Student: The target is a matrixin family protein from Synechococcaceae: MPRWCVWVQPAAGIEADRWERRWLQGVDAALASWAKLLPVVRVEDPRRAHVRVERRRPPLRQLSGGWRASNGRSLLQVLEVKRADRTLLEPRVTVLVSPELRASSLRATALHELGHAFGLWGHSDNPADAMAPVQGASPVLEPSADDRLTLEWIRRQPTGFGQPLPPQPQSGDA

The starting minibinder is: DPNPEWEARLARLRQILPDIEEYDAQKAATYFLNRGIPAEEITAEDALQFLRDHPDDDSFFAPN

Backbone model:
Amino acid sequence: MPRWCVWVQPAAGIEADRWERRWLQGVDAALASWAKLLPVVRVEDPRRAHVRVERRRPPLRQLSGGWRASNGRSLLQVLEVKRADRTLLEPRVTVLVSPELRASSLRATALHELGHAFGLWGHSDNPADAMAPVQGASPVLEPSADDRLTLEWIRRQPTGFGQPLPPQPQSGDA
Amino acid sequence: DPNPEWEARLARLRQILPDIEEYDAQKAATYFLNRGIPAEEITAEDALQFLRDHPDDDSFFAPN
């Protein structure tokens, strides 16, 4: 990907209320952190975006031990799109970030889910990494050195994007 | 879909424990949902006992 086009769900009305402002500030901060590491472009039309960030709490996830809470989720679709005289594969990621989070948890959740969206679909065992599985009591607000190395490695790989085969199903769904 | 039932428990917990941290409220709401305890039956004593027994227990959250 030469650049990632990102759409962020705007405020519902003419002016954002305080809860919408908190949410937008957290998402914008997470995007700014990733933009230091890869080319990111904001777009106003969600149909032009590779990544759509929505203000919505994910459904609870049922696991073998019962229901689990979820504050963020990234859902990958791969579309066939025609560019000039070619048919290409392009990612379409829907990122859900709960509006019902305090500022630090909101930013950390957005950072984690955007990491998935930009290609870090696995999880880290290190709780200091943005890609740790759960954003618990100690939120991570910036990509770690290990997150950066993983991103650099992924960006050098011959990916399926621009190719006929889609990526494997993602393990990083929240 | 358990989301409305979970949200009812979350609202109840915030009502009976108005200073509850977001992480703790979500953890307790999930616990009471899984136990089948209705929101209106949740007491501050039971919620505080649960939280004392499960400090920083991430098993109530799904991996994101």
């Amino acid at each position: 990907m030469p650049r990632w086009c990102v759409w962020v769900q705007p405020a519902a009305g003419i002016e954002a209320d305080r809860w919408e402002r908190r949410w937008l500030q957290g998402v914008d901060a997470a995007l700014a952190s990733w933009a230091k590491l890869l080319p990111v472009v904001r777009v106003e039309d969600p149909r032009r975006a590779h990544v759509r960030v929505e203000r919505r709490r994910p459904p609870l996830r049922q696991l073998s031990g019962g229901w689990r809470a979820s504050n963020g989720r990234s859902l990958l679709q791969v579309l066939e799109v025609k560019r000039a005289d070619r048919t290409l594969l392009e990612p379409r990621v829907t990122v859900l970030v709960s509006p019902e989070l305090r500022a630090s948890s909101l930013r950390a959740t957005a950072l984690h889910e955007l990491g998935h969206a930009f290609g870090l679909w696995g999880h880290s065992d290190n709780p200091a990494d943005a890609m740790a599985p759960v954003q618990g009591a100690s939120p991570v607000l910036e990509p770690s050195a290990d997150d950066r190395l993983t991103l650099e490695w992924i960006r050098r790989q011959p990916t399926g994007f621009g190719q006929p085969l889609p990526p494997q199903p993602q393990s990083g769904d929240a | 879909d358990p989301n409305p039932e979970w949200e009812a428990r979350l609202a109840r917990l915030r009502q009976i424990l108005p200073d509850i941290e977001e992480y703790d409220a979500q953890k307790a709401a999930t616990y009471f949902l899984n136990r089948g305890i209705p929101a209106e039956e949740i007491t501050a004593e039971d919620a505080l006992q649960f939280l004392r027994d499960h400090p920083d227990d991430d098993s109530f959250f799904a991996p994101n």

Every structure and outcome here is computed, and none is measured.

The first mutant has isoleucine in place of the binder's Asp58, a loop residue resting against the target's Val134. Would it bind more weakly than the starting design, or more strongly?

Tutor: Far more weakly, the predictions say, with no reliable pose. A branched, greasy side chain may unsettle this loop.

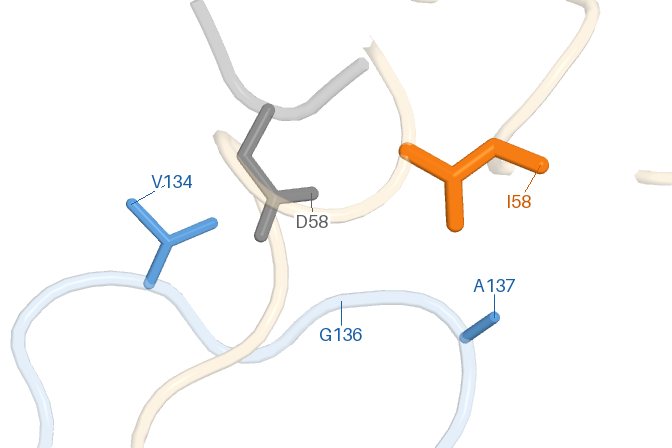
Isoleucine in place of Asp58, overlaid on the earlier pose near Val134, with the old side chain gray, the new orange and target residues blue. These views use one predicted model apiece and draw its polar contacts as dashes; the text counts only contacts that most of the models share.

Student: Take valine in place of Phe61, which lies against the target's Ala69 and Val134 from the same loop. Does that hold on more tightly?

Tutor: Seemingly not; its predicted grip loosens greatly, and its position becomes uncertain. Valine is probably too short to cover the surface the ring did.

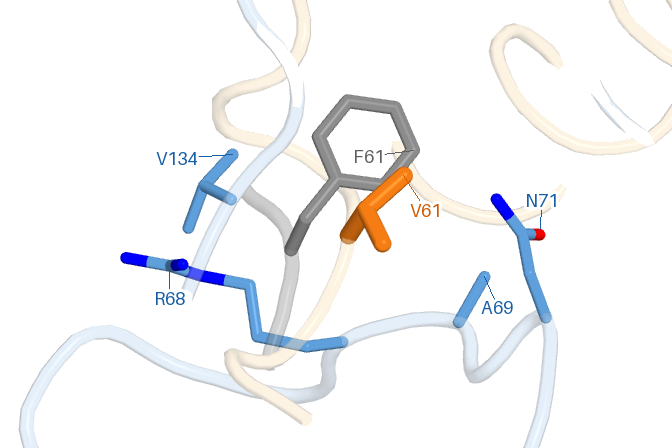
Valine in place of Phe61, near target Ala69 and Val134.

Student: Pro4, in the binder's first helix, has no lasting target contact. Where does glutamate in its place stand?

Tutor: Ahead of the starting design in predicted binding, so this becomes the working design. The contacts don't explain why. Glu4 makes no lasting contact either, binder Glu22 loses its hydrogen bonds to the target backbone, and binder Glu7 nears the like-charged target Glu100.

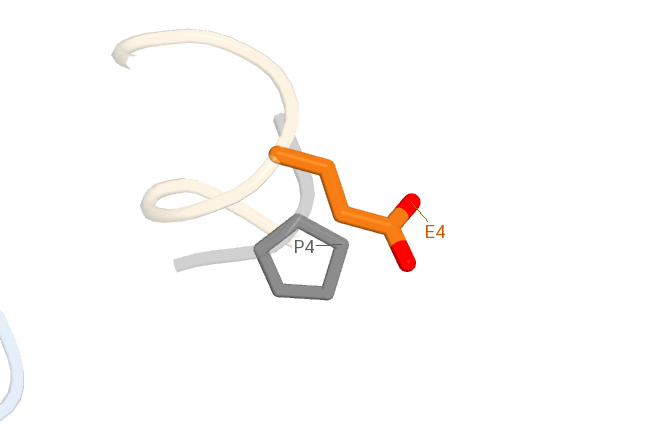
Glutamate in place of Pro4, with no target residue close enough to draw.

Student: Tyr23, in the second helix, leans on the target's Gly136. Would aspartate in its place bind more weakly than the working design, or more strongly?

Tutor: More weakly, as modelled. Asp23 forms a salt bridge with target Arg102, but the Gly136 contact goes, and binder Gln26 trades its hydrogen bond to target Asn71 for one to Glu100's backbone. In these surroundings, the bridge apparently cannot repay the losses.

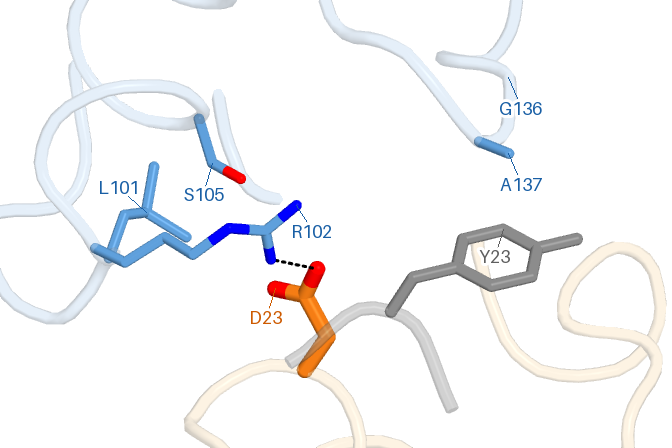
Aspartate in place of Tyr23, near target Arg102 and Gly136.

Student: The binder's terminal Asn64 touches the target's His112 and hydrogen-bonds through its backbone to His116 and Pro133. Does histidine in its place tighten the hold?

Tutor: Seemingly not; the computed grip loosens. His64 keeps the Pro133 bond and meets Ala174, but leaves both target histidines. A rigid ring may fit poorly here.

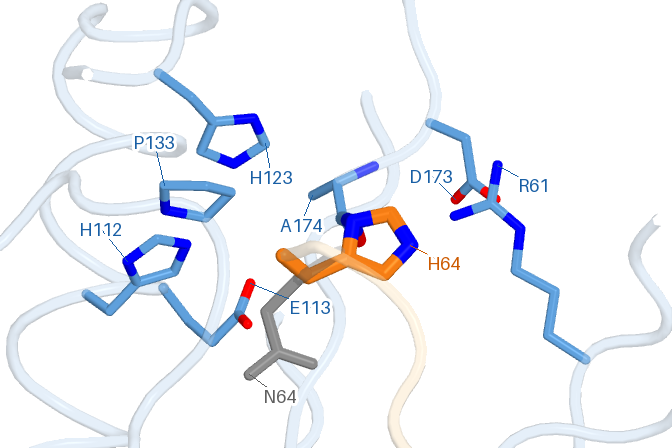
Histidine in place of Asn64, near target His112, Pro133 and Ala174.

Student: Where does serine in place of Pro2 stand? That proline starts the first helix and sits against the target's Trp67.

Tutor: Behind the working design, by prediction. Serine still touches Trp67, so the contacts give no clear reason, though proline's nonpolar ring may suit an aromatic partner better.

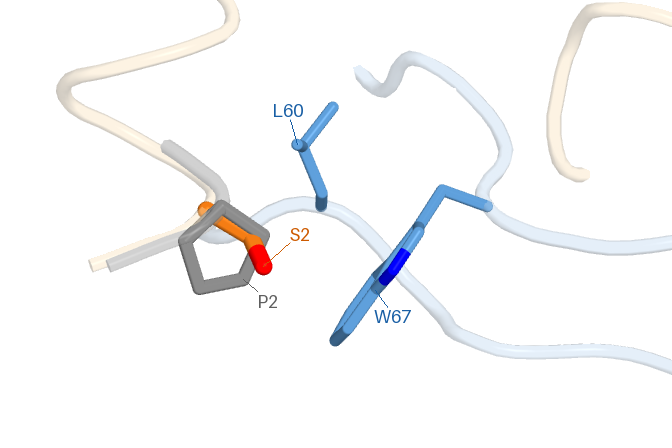
Serine in place of Pro2, near target Leu60 and Trp67.

Student: Now take tyrosine in place of Trp6, alanine in place of Tyr23, methionine in place of Gln26 and threonine in place of Ile37. On the target, Trp6 touches Arg57, Leu60 and Ala69, Tyr23 touches Gly136, and Gln26 bonds to Asn71; loop residue Ile37 has no regular partner. Weaker or stronger?

Tutor: Weaker is the prediction. Tyr6 loses Ala69, Ala23 and Thr37 have no lasting contacts, and Met26 only grazes the target. Smaller side chains at 6 and 23 may cost packing, but no edit is isolated.

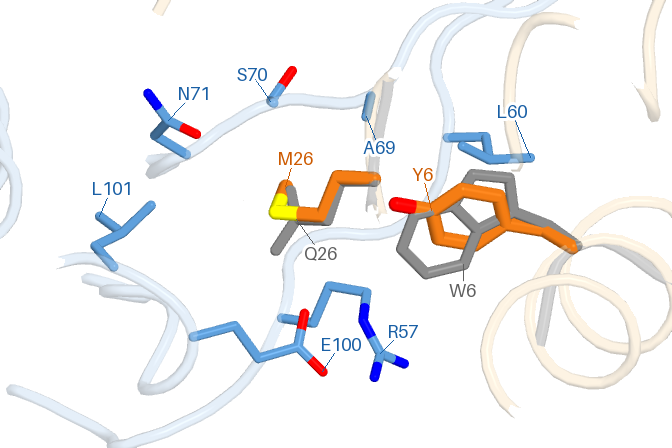
Tyrosine in place of Trp6 and methionine in place of Gln26, near target Arg57, Leu60 and Asn71, with the old binder overlaid on the new pose.

Student: Consider aspartate in place of Pro2, lysine in place of Glu22, asparagine in place of Asp58 and leucine in place of Phe61. The originals touch the target's Trp67, Leu101, Val134, and Ala69 with Val134, respectively. Is the hold tighter?

Tutor: Seemingly not; the predicted grip is far looser, with no dependable pose. Losing the Phe61 ring could contribute, as with valine, but the blame cannot be divided.

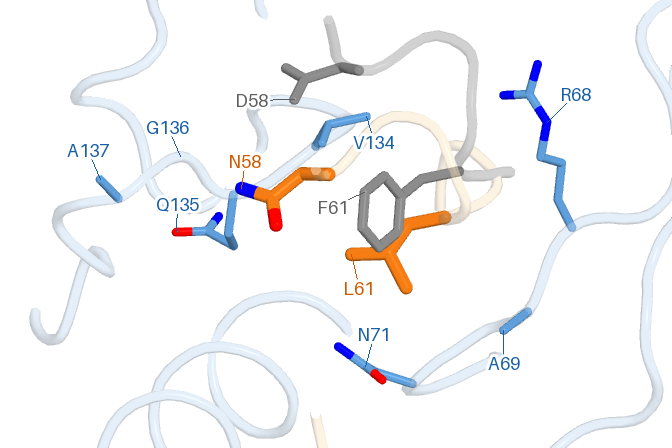
Leucine in place of Phe61 and asparagine in place of Asp58, near target Ala69 and Val134.

Student: Where does leucine in place of Asn64 stand, given asparagine's contacts with the target's His112, His116 and Pro133?

Tutor: About level in predicted binding, so Asn64 stays. Leucine keeps His112 and the Pro133 bond and adds packing on Gly72 and Gln135. That may offset losing the His116 bond and binder Pro63's bond to target Arg61.

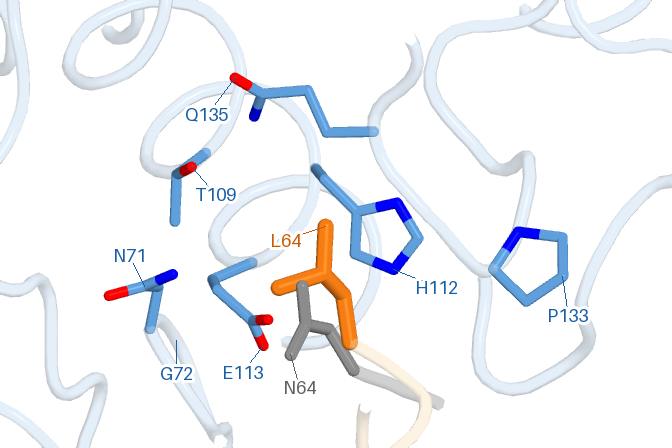
Leucine in place of Asn64, near target Gly72, His112 and Gln135.

Student: Next come threonine in place of Tyr23, valine in place of Thr30, glutamine in place of Asn34 and isoleucine in place of Phe61. On the target, Tyr23 touches Gly136, and Phe61 touches Ala69 and Val134. From the second helix, Thr30 brushes Trp67 through Ala69, while Asn34 touches Gly66 and bonds to Trp67's backbone. Weaker or stronger?

Tutor: Much weaker, as computed. Thr23 bonds to Asn71, Val30 settles against Trp67 and Ala69, and Gln34 keeps the backbone bond. But Ile61 misses Val134, and binder Leu33 leaves Trp67. The missing Phe61 ring is again a suspect, though unproven.

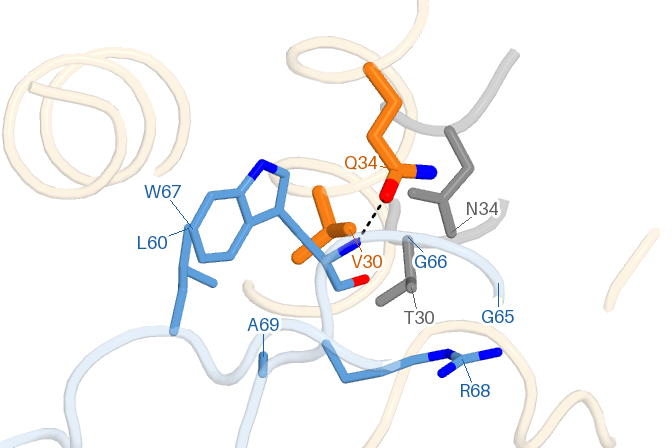
Glutamine in place of Asn34 and valine in place of Thr30, near target Trp67 and Ala69.

Student: What about glutamine in place of Arg14, methionine in place of Glu21, aspartate in place of Glu22 and glutamate in place of Ser59? Arg14 skims the target's Glu100, Glu21 forms a salt bridge with Arg102, Glu22 touches Leu101, and Ser59's backbone bonds to Arg68. Does the hold tighten?

Tutor: Seemingly not; the modelled grip loosens. Glu59 preserves the backbone bond, but the other new residues make no lasting contact. Letting go of the target's Glu100 to Arg102 loop is a plausible cause.

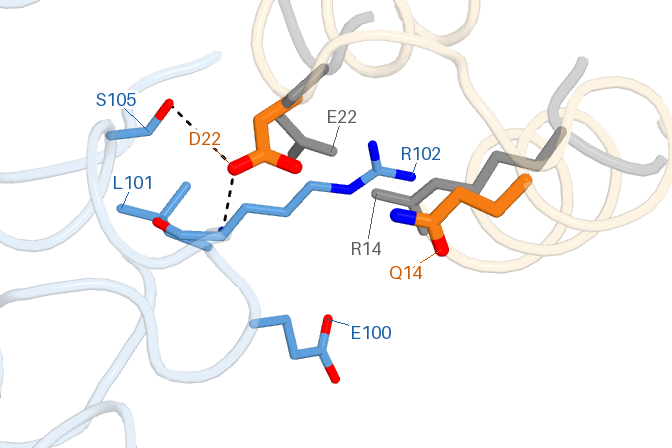
Aspartate in place of Glu22 and glutamine in place of Arg14, near target Glu100, Leu101 and Arg102.

Student: Take glutamine in place of Pro2, threonine in place of Leu33, aspartate in place of Asn34 and tyrosine in place of Phe61. The first three originals touch the target's Trp67, and Phe61 touches Ala69 and Val134. Where does this mutant stand?

Tutor: Far behind, in the predictions. Gln2 and Tyr61 keep those partners, and Asp34 gains a salt bridge with Arg68. However, Thr33 leaves Trp67, and binder Phe60 loses its backbone bond to Ala69. Those losses may outweigh the bridge.

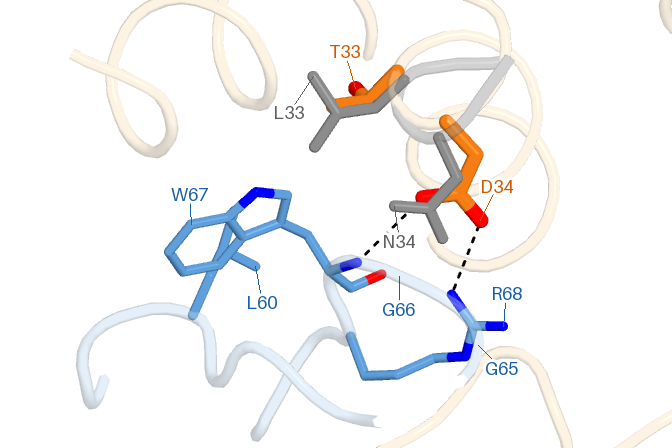
Aspartate in place of Asn34 and threonine in place of Leu33, near target Trp67 and Arg68.

Student: Suppose we have tryptophan in place of Glu21, asparagine in place of Glu22, phenylalanine in place of Tyr23 and tryptophan in place of Asp58. The originals meet the target's Arg102, Leu101, Gly136 and Val134, respectively. Weaker or stronger?

Tutor: Far weaker is expected, and no trustworthy pose emerges. Removing acids near Arg102 could matter, as could a bulky hydrophobic residue at 58; this mutant cannot separate them.

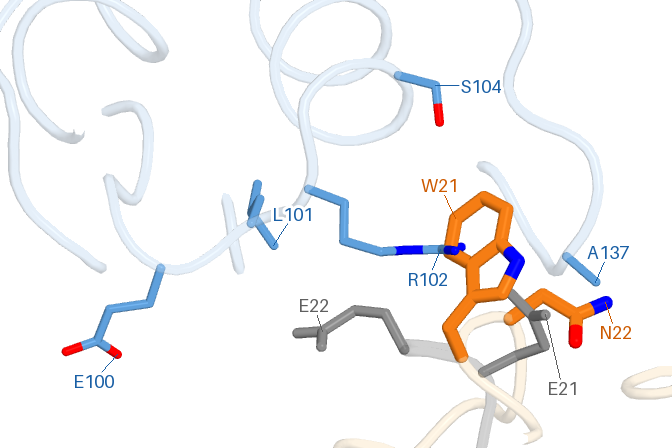
Asparagine in place of Glu22 and tryptophan in place of Glu21, overlaid on the earlier pose near target Leu101 and Arg102.

Student: Does tyrosine in place of Trp6, on its own, hold more tightly? The tryptophan spans the target's Arg57, Leu60 and Ala69.

Tutor: Seemingly not; the predicted grip slackens. Tyr6 keeps Leu60 and Ala69 but loses Arg57. Both Tyr6 mutants drop a partner, suggesting the patch needs tryptophan's broader surface.

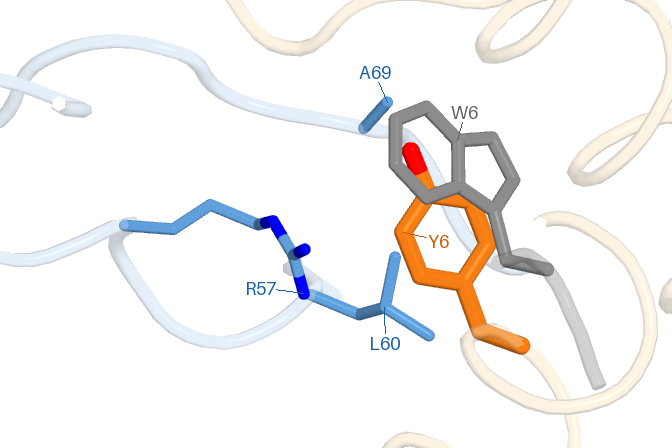
Tyrosine in place of Trp6, near target Arg57, Leu60 and Ala69.

Student: And where does tyrosine in place of Asn64 stand, at the spot beside the target's His112, His116 and Pro133?

Tutor: Behind the working design, as modelled. Tyr64 keeps His112 and Pro133, reaches Thr109 and Val134, and hydrogen-bonds to Gln135. Yet the His116 bond goes, as do binder Gln26's bond to Asn71 and binder Asp58's contact with Val134. As with histidine, a ring may be awkward here.

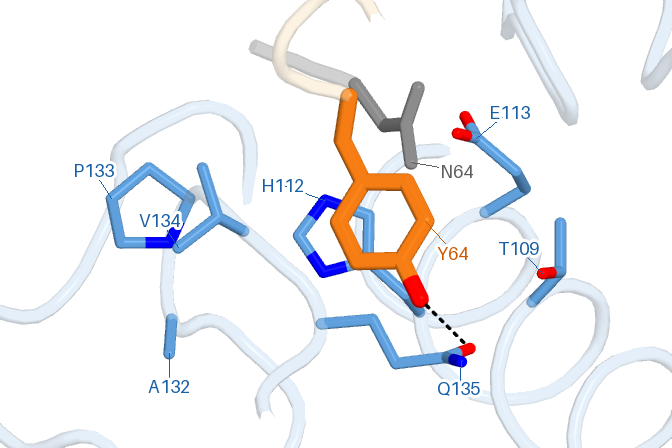
Tyrosine in place of Asn64, near target Thr109, His112 and Gln135.

Student: Along the second helix, take methionine in place of Glu22, aspartate in place of Tyr23, methionine in place of Gln26 and valine in place of Thr30. On the target, Glu22 touches Leu101, Tyr23 touches Gly136, Gln26 bonds to Asn71, and Thr30 brushes Trp67 through Ala69. Weaker or stronger?

Tutor: Stronger, the predictions say, and the working design takes all these edits. Met22 lies against Glu100, Met26 against Arg57, and Val30 against Trp67 and Arg68. Asp23 touches Leu101, forms a salt bridge with Arg102, and hydrogen-bonds to that residue's backbone and Ser105. Binder Asp24 also pairs with Arg102. Since Asp23 alone was predicted to hurt, the nonpolar neighbours may help seat it, but no single edit earns the credit.

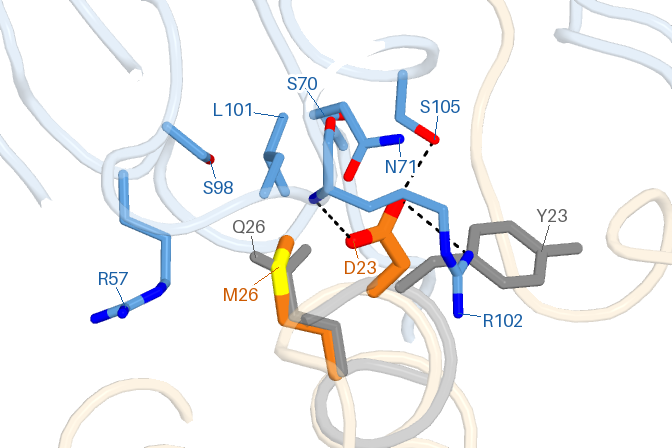
Methionine in place of Gln26 and aspartate in place of Tyr23, near target Arg57, Arg102 and Ser105, with the old binder overlaid on the new pose.

Student: Asp58 now bonds through its backbone to the target's Arg68. Does serine in its place hold more tightly?

Tutor: Seemingly not; the computed grip stays similar, and Asp58 remains. Serine keeps that bond, though binder Asn64 loses one to target His123. Being small and polar may matter more here than being charged.

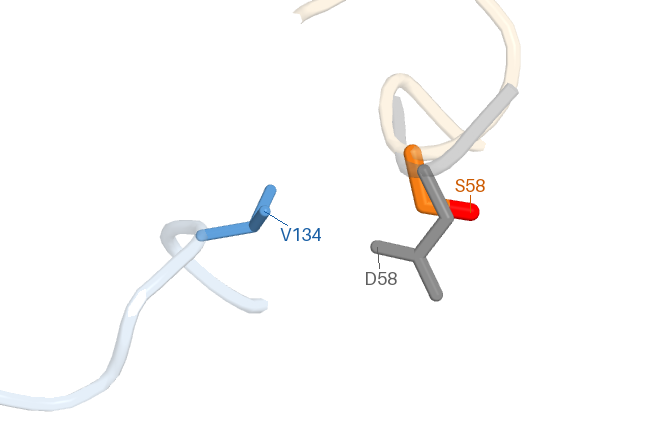
Serine in place of Asp58, near target Val134.

Student: Consider histidine in place of Met22, serine in place of Asp23, glutamine in place of Asp24 and glutamate in place of Met26. The methionines touch the target's Glu100 and Arg57, and both aspartates pair with Arg102. Where does this stand?

Tutor: Far behind, by prediction. His22 hydrogen-bonds to Glu100, and Glu26 forms a salt bridge with Arg57 but sits near Glu100's like charge. Ser23 and Gln24 lose hold of the target, and binder Val30 shifts from Trp67 and Arg68 to Ala69. Losing the Arg102 bridges probably contributes.

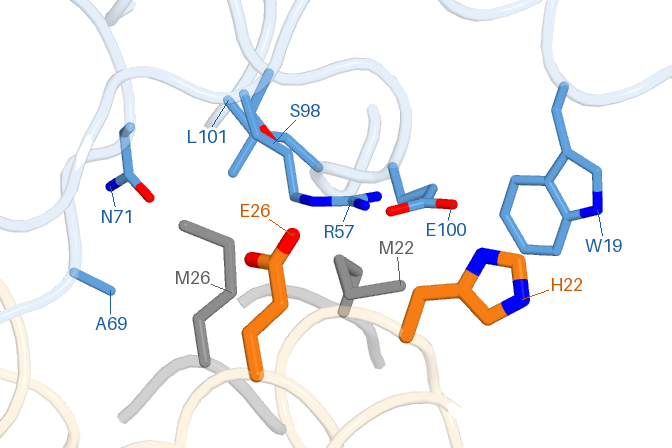
Glutamate in place of Met26 and histidine in place of Met22, near target Arg57 and Glu100.

Student: Which design is best overall?

Tutor: The one carrying Glu4, Met22, Asp23, Met26 and Val30. It has a confidently modelled interface and is predicted to bind far better than the start: DPNEEWEARLARLRQILPDIEMDDAMKAAVYFLNRGIPAEEITAEDALQFLRDHPDDDSFFAPN

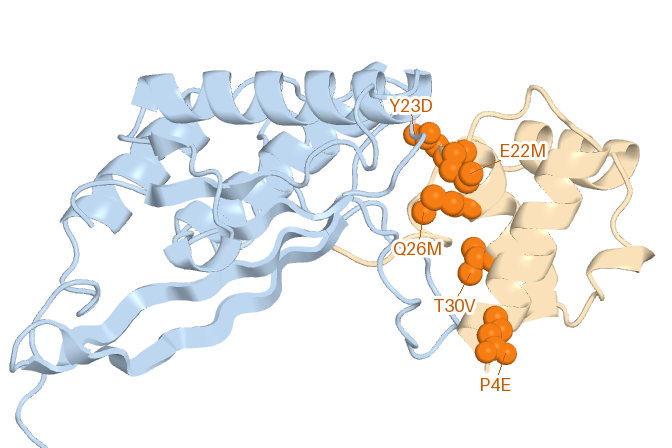
The final complex, with the target pale blue, the binder pale orange and side chains that differ from the start as orange spheres.

Student: What does this target want from a binder?

Tutor: The predictions favor tryptophan at binder position 6, covering the target's Arg57, Leu60 and Ala69, and Pro2, Val30, Leu33 and Asn34 around its Trp67. They favor acids at 23 and 24 facing target Arg102, together with methionines at 22 and 26, a combination supported only as a group. Glutamate beats proline at 4 for no evident reason.

The binder's tail attaches largely through backbone hydrogen bonds, to the target's Arg61, Arg68, Ala69, His116, His123 and Pro133. There the predictions favor phenylalanine at 61, a small polar residue at 58, and asparagine or leucine at 64. They argue against shrinking Trp6 or Phe61, replacing Pro2, and putting hydrophobic bulk at 58 or rings at 64. A new salt bridge is no assurance of better predicted binding when packing is lost with it.